# Designing a minibinder for a Corallococcus tetratricopeptide repeat protein

The target is a tetratricopeptide repeat protein from Corallococcus.

Target sequence: LTLGVWGGQPAEALPWFDRVLELAPGHVATRYHRALTLARLGRHAEAVEEFAQVEAAGFRKALVLHMKRAESLGVLGRLTEAEADWTAALAEDRGNPWLLQQRARSRARAGRMDAAEADLTEALASQVGDAVDPELLHERGVLRLQRGEVTGARADFDAGLQAFRVGDPPSLLDALRSGLQDAASREGGTR

Starting binder: MSEEKEKRIVQALIQFLDLALDIFNSAPDSDDGKDRKRRGYRYIKIDDEMNEALERLIRILAEQ

Co-folded model of the target and the binder:
Amino acid sequence: LTLGVWGGQPAEALPWFDRVLELAPGHVATRYHRALTLARLGRHAEAVEEFAQVEAAGFRKALVLHMKRAESLGVLGRLTEAEADWTAALAEDRGNPWLLQQRARSRARAGRMDAAEADLTEALASQVGDAVDPELLHERGVLRLQRGEVTGARADFDAGLQAFRVGDPPSLLDALRSGLQDAASREGGTR
Amino acid sequence: MSEEKEKRIVQALIQFLDLALDIFNSAPDSDDGKDRKRRGYRYIKIDDEMNEALERLIRILAEQ
């Protein structure tokens, strides 16, 4: 809330980043934050170019760099490059369920549904008991329905409902219920 | 905007950006592991918050 309400004006920051870079052309932190600002302005192609320069300069926060560039590449529809950056982020933090979820979303957008499902399956395999994320189950269930895996999708939606907790978004609860209803209808309808 | 004020703003930005980078590089890569989804989200959230704070600082300095 506070940062969102008190946030700065990104367009006003760019000239100052440019002034810093005129005096210190190799100041990597400035290039990185300039790229973040460009992305906030919707100038994702420029942000990607700037992130590439930041990477070439040996930026020490490789994980965050890959995540941020992947986000901009995703907005641009450059899905193969986005997937490569999510994969590089996963090399920095192997098995991270959130990173696997992001790569899965990128893979699904690219039409690679089986690879996307595998990422969500790996993310879920790292979770036990109360740590199971119903959003991952919902997303895998949706992919499974799209792939005709109706029984597996139903199981995912059921498990997602069982894992749902107070604090999870109410829209996720609705989505899980709708998915379960859809899966059940397809099983019953085909009989 | 005087040339001296502009130079002070640029120098302050360099110092802030270097500090922000050091804070991120010093942040533990590991957390307790039981909330790995939150760990990834936390990296993005902190970075976004720092960038917005920087934008706010620039506006304040330029208006003074």

Every structure and outcome here comes from computational prediction, and no binding was measured.

## The second helix and its neighbors

The first step is I44L+E55I. Binder I44 rests on target M67 and W98, while E55 lies against target G8, P10 and A13, hydrogen-bonds to T37 and pairs with R40. Relative to the starting design, the mutations make a better predicted binder, which becomes the reference. L44 adds target K68, I55 sits on G8, Q9 and P10, and binder N51 picks up a hydrogen bond to R40. A nonpolar side chain may suit position 55, though the two mutations share the credit.

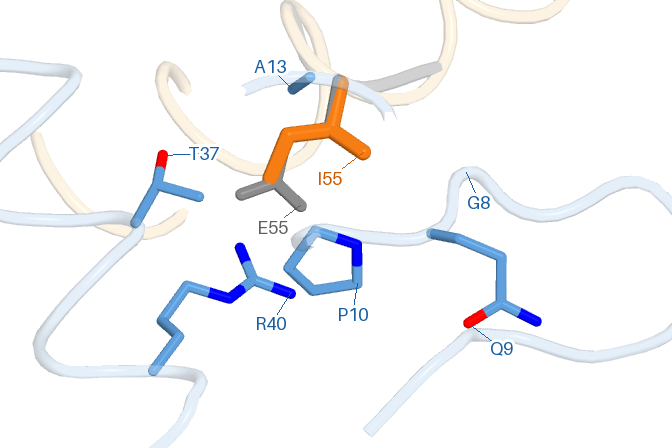
E55I beside target G8, Q9, P10, A13, T37 and R40, with the old side chain gray, the new one orange and target residues blue. The close-ups each come from a single predicted structure, whose polar contacts are dashed; only those that persist from model to model count as bonds in the text.

Next comes L13A+L17K+F24I+N51Q. Binder L13 covers target W16 and V20, L17 meets H27, A29, T30 and H33, and F24 grazes K61. Binder N51 hydrogen-bonds to target H33, T37 and R40. This form is predicted to perform far worse than the reference. No reliable pose emerges, so lost packing, a buried charge and disturbed hydrogen bonds are only possible explanations.

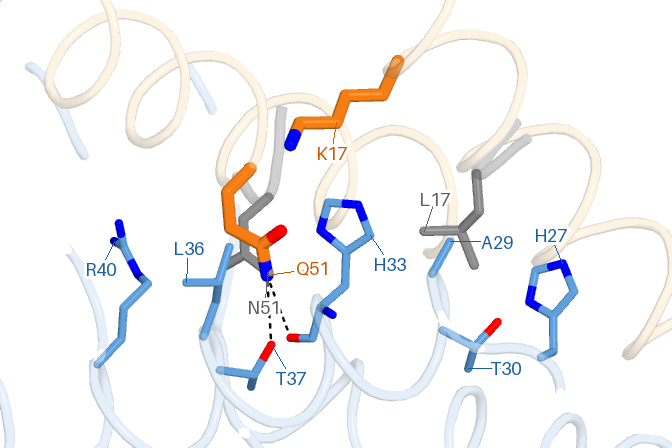
N51Q and L17K with target H27, A29, T30, H33, L36, T37 and R40.

D22S+E52A replaces two binder acids: D22 forms a salt bridge with target R60, and E52 just brushes R40. The variant is a roughly equivalent binder in the model, and the reference stays. S22 has no lasting contact and A52 still skims R40, suggesting that neither acid contributes much in this design.

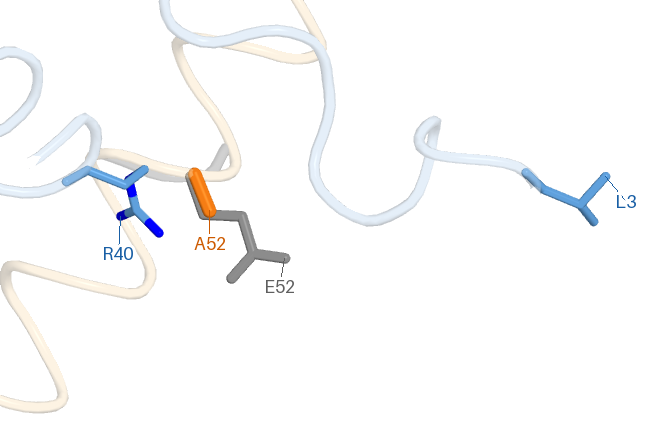
E52A with target L3 and R40.

## The middle of the interface

In F24G+R38Y+D47V+A62E, the best-connected residue is binder D47, which hydrogen-bonds to target Y32, touches V64 and pairs with K61. Binder F24 and A62 graze target K61 and W16 respectively, and R38 has no steady partner. The set yields a looser predicted binder and is dropped. V47 lies on target L36 and V64 without the polar bonds, while E62 hydrogen-bonds to W16 but approaches the like-charged E12. Either could be costly, as could a helix-weakening glycine at 24.

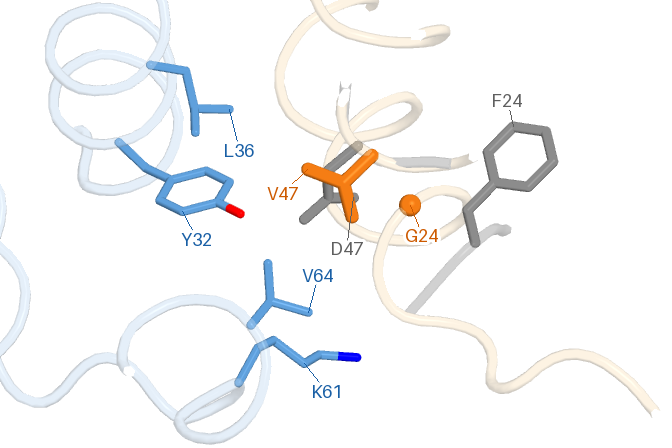
D47V and F24G with target Y32, L36, K61 and V64.

M1N+N51S changes binder M1, which lies on target W16, and N51, with its bonds to target H33, T37 and R40. Predicted affinity falls below the reference. N1 leaves W16, and S51 hardly reaches H33, L36 or R40. Serine is probably too short to replace asparagine, although the loss at position 1 may also count.

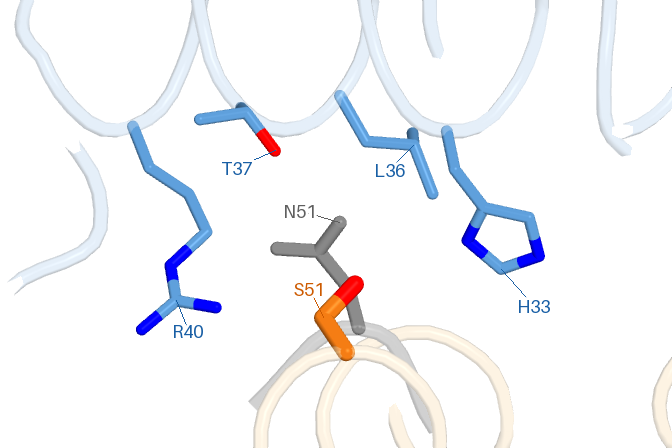
N51S with target H33, L36, T37 and R40.

N51H tests the same hydrogen-bonding asparagine alone. Relative to the reference, it makes a poorer predicted binder. H51 still bonds to target H33 and T37, but loses the hydrogen bonds to R40 and the H33 backbone. The compact amide seems to fit these partners better than a ring does.

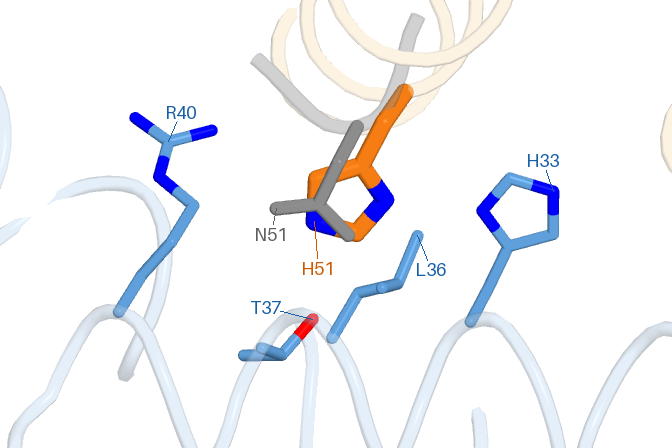
N51H with target H33, L36, T37 and R40.

L17A+A53G trims binder L17, which touches target H27, A29, T30 and H33, and A53, which has no regular contact. This form is predicted to outperform the reference and takes its place. A17 keeps only A29, while binder E52 gains a hydrogen bond to the target's G8 backbone and I55 reaches A13. The smaller residues may let the helices settle differently, but neither is tested alone.

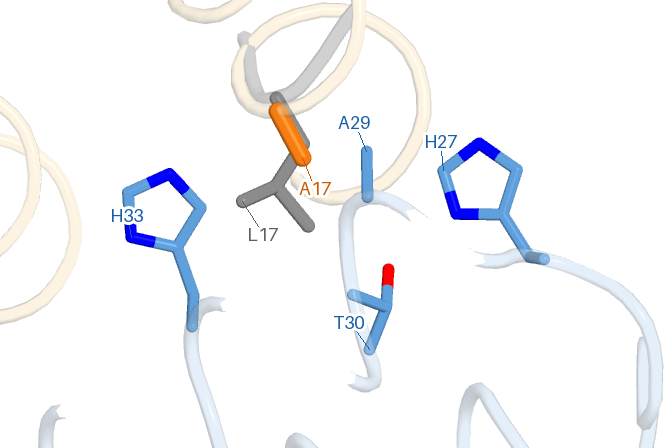
L17A with target H27, A29, T30 and H33.

## Around the target's N-terminus and W98

E52H replaces a binder glutamate that now holds both the target's G8 backbone and R40. The variant is a weaker predicted binder than the reference. H52 only grazes R40, with neither bond. Since alanine was tolerated earlier, the acid may matter only once it is positioned to make those bonds, or histidine may simply fit badly.

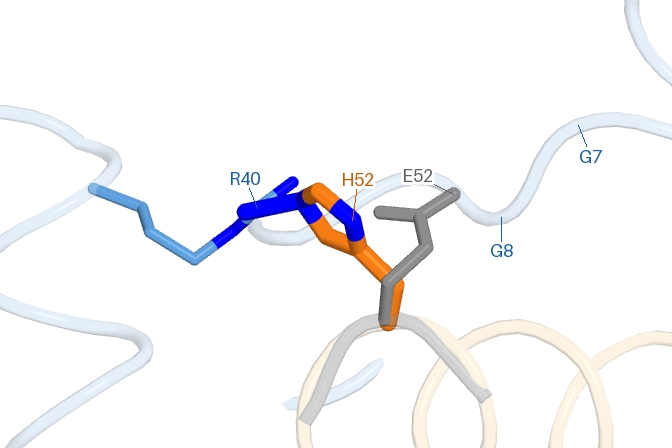
E52H with target G7, G8 and R40.

The next step is E6Q+K37P+I55L+R59Q. Binder E6 pairs with target R19, and K37 with D133 and E135 while resting on W98. Binder I55 covers target G8 through P10 and A13, and R59 touches Q9. The combination yields a much looser predicted binder. Those salt bridges vanish, L55 shifts to target P10 and F17, and Q59 skims the N-terminal residues. Proline may also distort the second helix, but the causes cannot be separated.

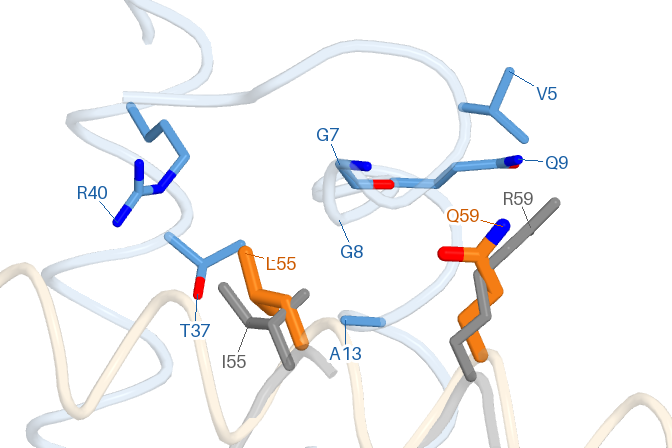
I55L and R59Q with target V5, G7, G8, Q9, A13, T37 and R40.

E6A+G40M+L54M+R59M again changes binder E6 and R59, the partners of target R19 and Q9. It also replaces G40, barely in reach of target M67, N96 and W98, and L54, which lies on F17 and H33. Modelled affinity drops, so the reference stands. M40 nestles among target L63, M67, W98 and L99, M54 keeps the leucine's partners, and M59 moves to E12. A6 loses the R19 salt bridge, which may help outweigh the added packing.

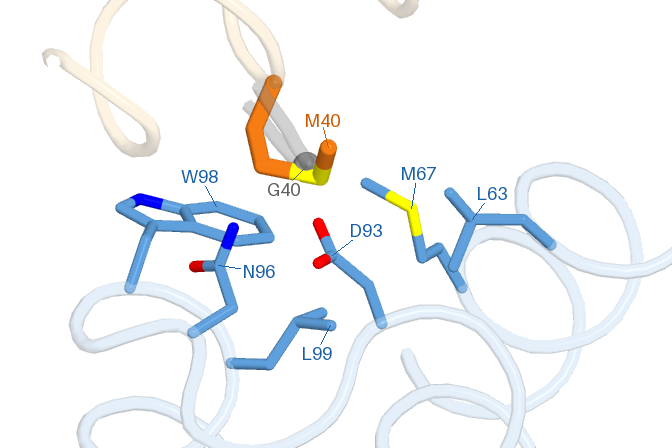
G40M with target L63, M67, D93, N96, W98 and L99.

F24W enlarges a binder ring that now lies on target K61 and V64. It makes a binder predicted to be about equivalent to the reference, and is not kept. W24 touches the same two residues, so the extra bulk apparently finds nothing more to grip.

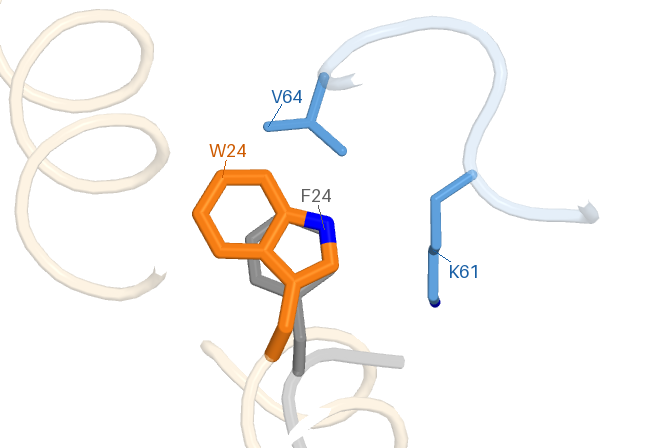
F24W with target K61 and V64.

L13K+R59L changes binder L13, which sits on target V20, and R59, next to Q9. This form performs far worse than the reference in the prediction. Without a trustworthy pose there are no new contacts to read. A lysine forced against nonpolar V20 is a plausible cause, though R59L is not ruled out.

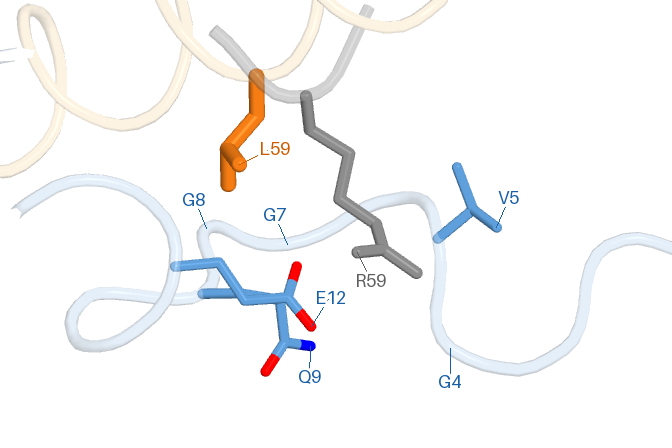
R59L, with the variant laid onto the earlier design's pose, near target G4, V5, G7, G8, Q9 and E12.

In P28E+R36G+G40M+R59D, binder P28 starts without a steady contact, G40 barely meets the target's W98 patch, and R59 touches Q9. Binder R36 contacts target D133, A163 and D168, but also sits near the positive R165. The variant is a stronger predicted binder and becomes the reference. M40 again packs among target L63, M67, W98 and L99, and the G36 backbone hydrogen-bonds to N96. D59 grazes target G8, and E28 has no stable partner. Added packing and relief of charge repulsion could both help, but G40M also appeared in a poorer variant and cannot take sole credit.

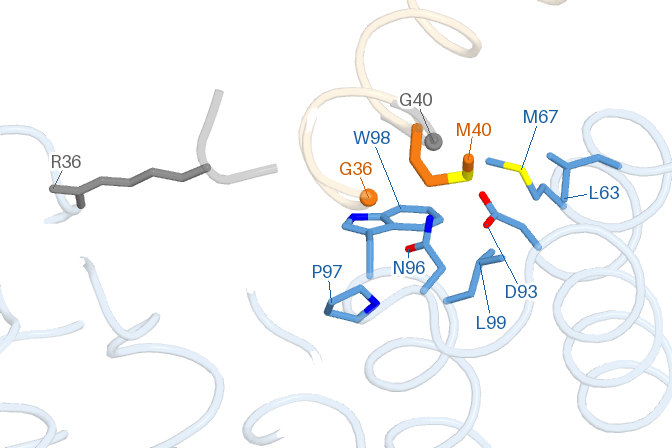
R36G and G40M, with the old binder laid onto the new pose, near target L63, M67, D93, N96, P97, W98 and L99.

## Along the first helix

V10A+D35E alters binder V10, which contacts target W16, V20 and L23, and D35, a loop residue with no lasting contact. Together they yield a far looser predicted binder. A10 reaches only V20 and E35 remains unengaged, making lost hydrophobic packing the likelier explanation.

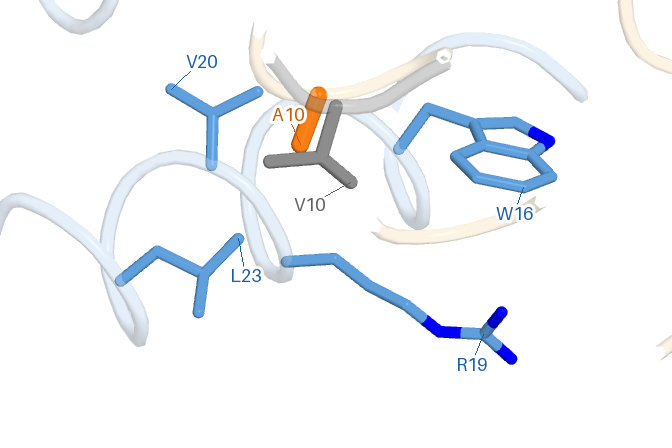
V10A with target W16, R19, V20 and L23.

I14N puts an amide where binder I14 lies against target V20 and H27. Predicted affinity falls far below the reference. N14 keeps both neighbors and even hydrogen-bonds to H27, but that bond probably cannot repay the cost of burying a polar group against valine.

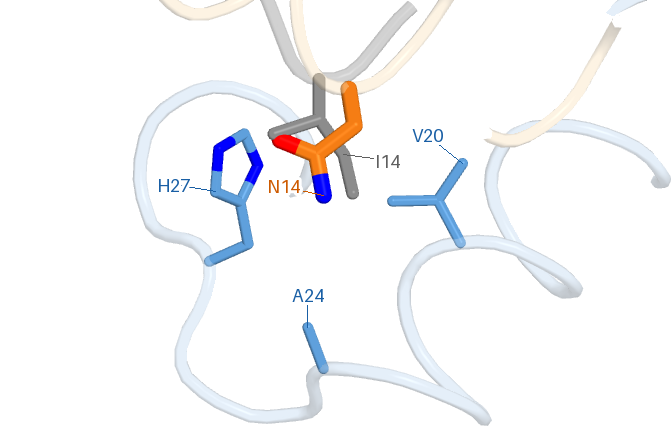
I14N with target V20, A24 and H27.

N25D adds a charge to binder N25, which only brushes target K61. Relative to the reference, it makes a better predicted binder and is kept. D25 forms salt bridges with target R60 and K61. Since the shape hardly changes, complementary charge is the likely reason.

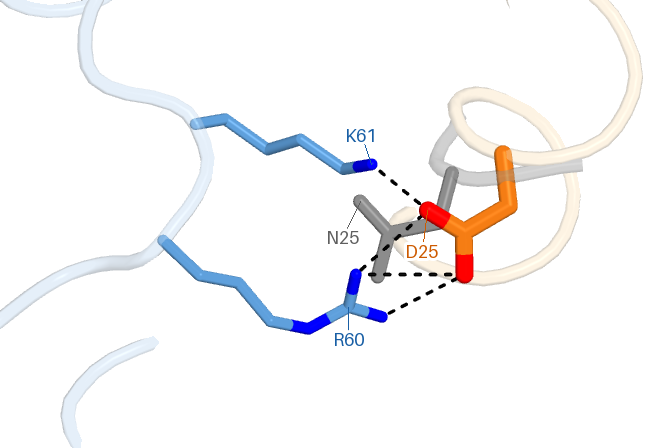
N25D with target R60 and K61.

## The whole interface

The best design carries L17A+N25D+P28E+R36G+G40M+I44L+A53G+E55I+R59D. It is predicted to bind far better than the start, with a confidently modelled interface.

Final binder: MSEEKEKRIVQALIQFADLALDIFDSAEDSDDGKDGKRRMYRYLKIDDEMNEGLIRLIDILAEQ

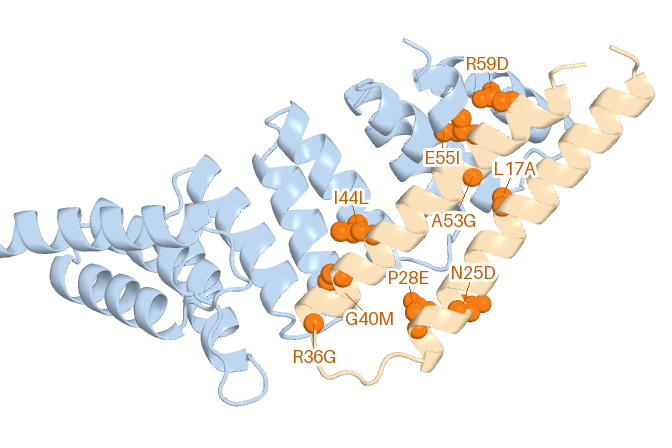
The final complex, with the target pale blue, the binder pale orange and side chains that differ from the start as orange spheres.

The predictions favor nonpolar side chains at binder positions 10, 13 and 14, over the target's W16, V20, L23 and H27. Alanine suffices at 17. On the second helix, the preferred design places M40 and L44 against target M67 and W98, and I55 against G8 through P10, though each arrived with other mutations.

Among polar contacts, they favor asparagine at binder position 51 for target H33, T37 and R40, and aspartate at 25 for R60 and K61. Binder E52 is better kept than changed to histidine. With less direct support, the models also favor retaining binder E6 for target R19, K37 for D133 and E135, and D47 for Y32.

They argue against shrinking the first helix's nonpolar residues at 10 and 13 or putting polar groups against target V20, and they show no benefit from a larger ring at binder position 24.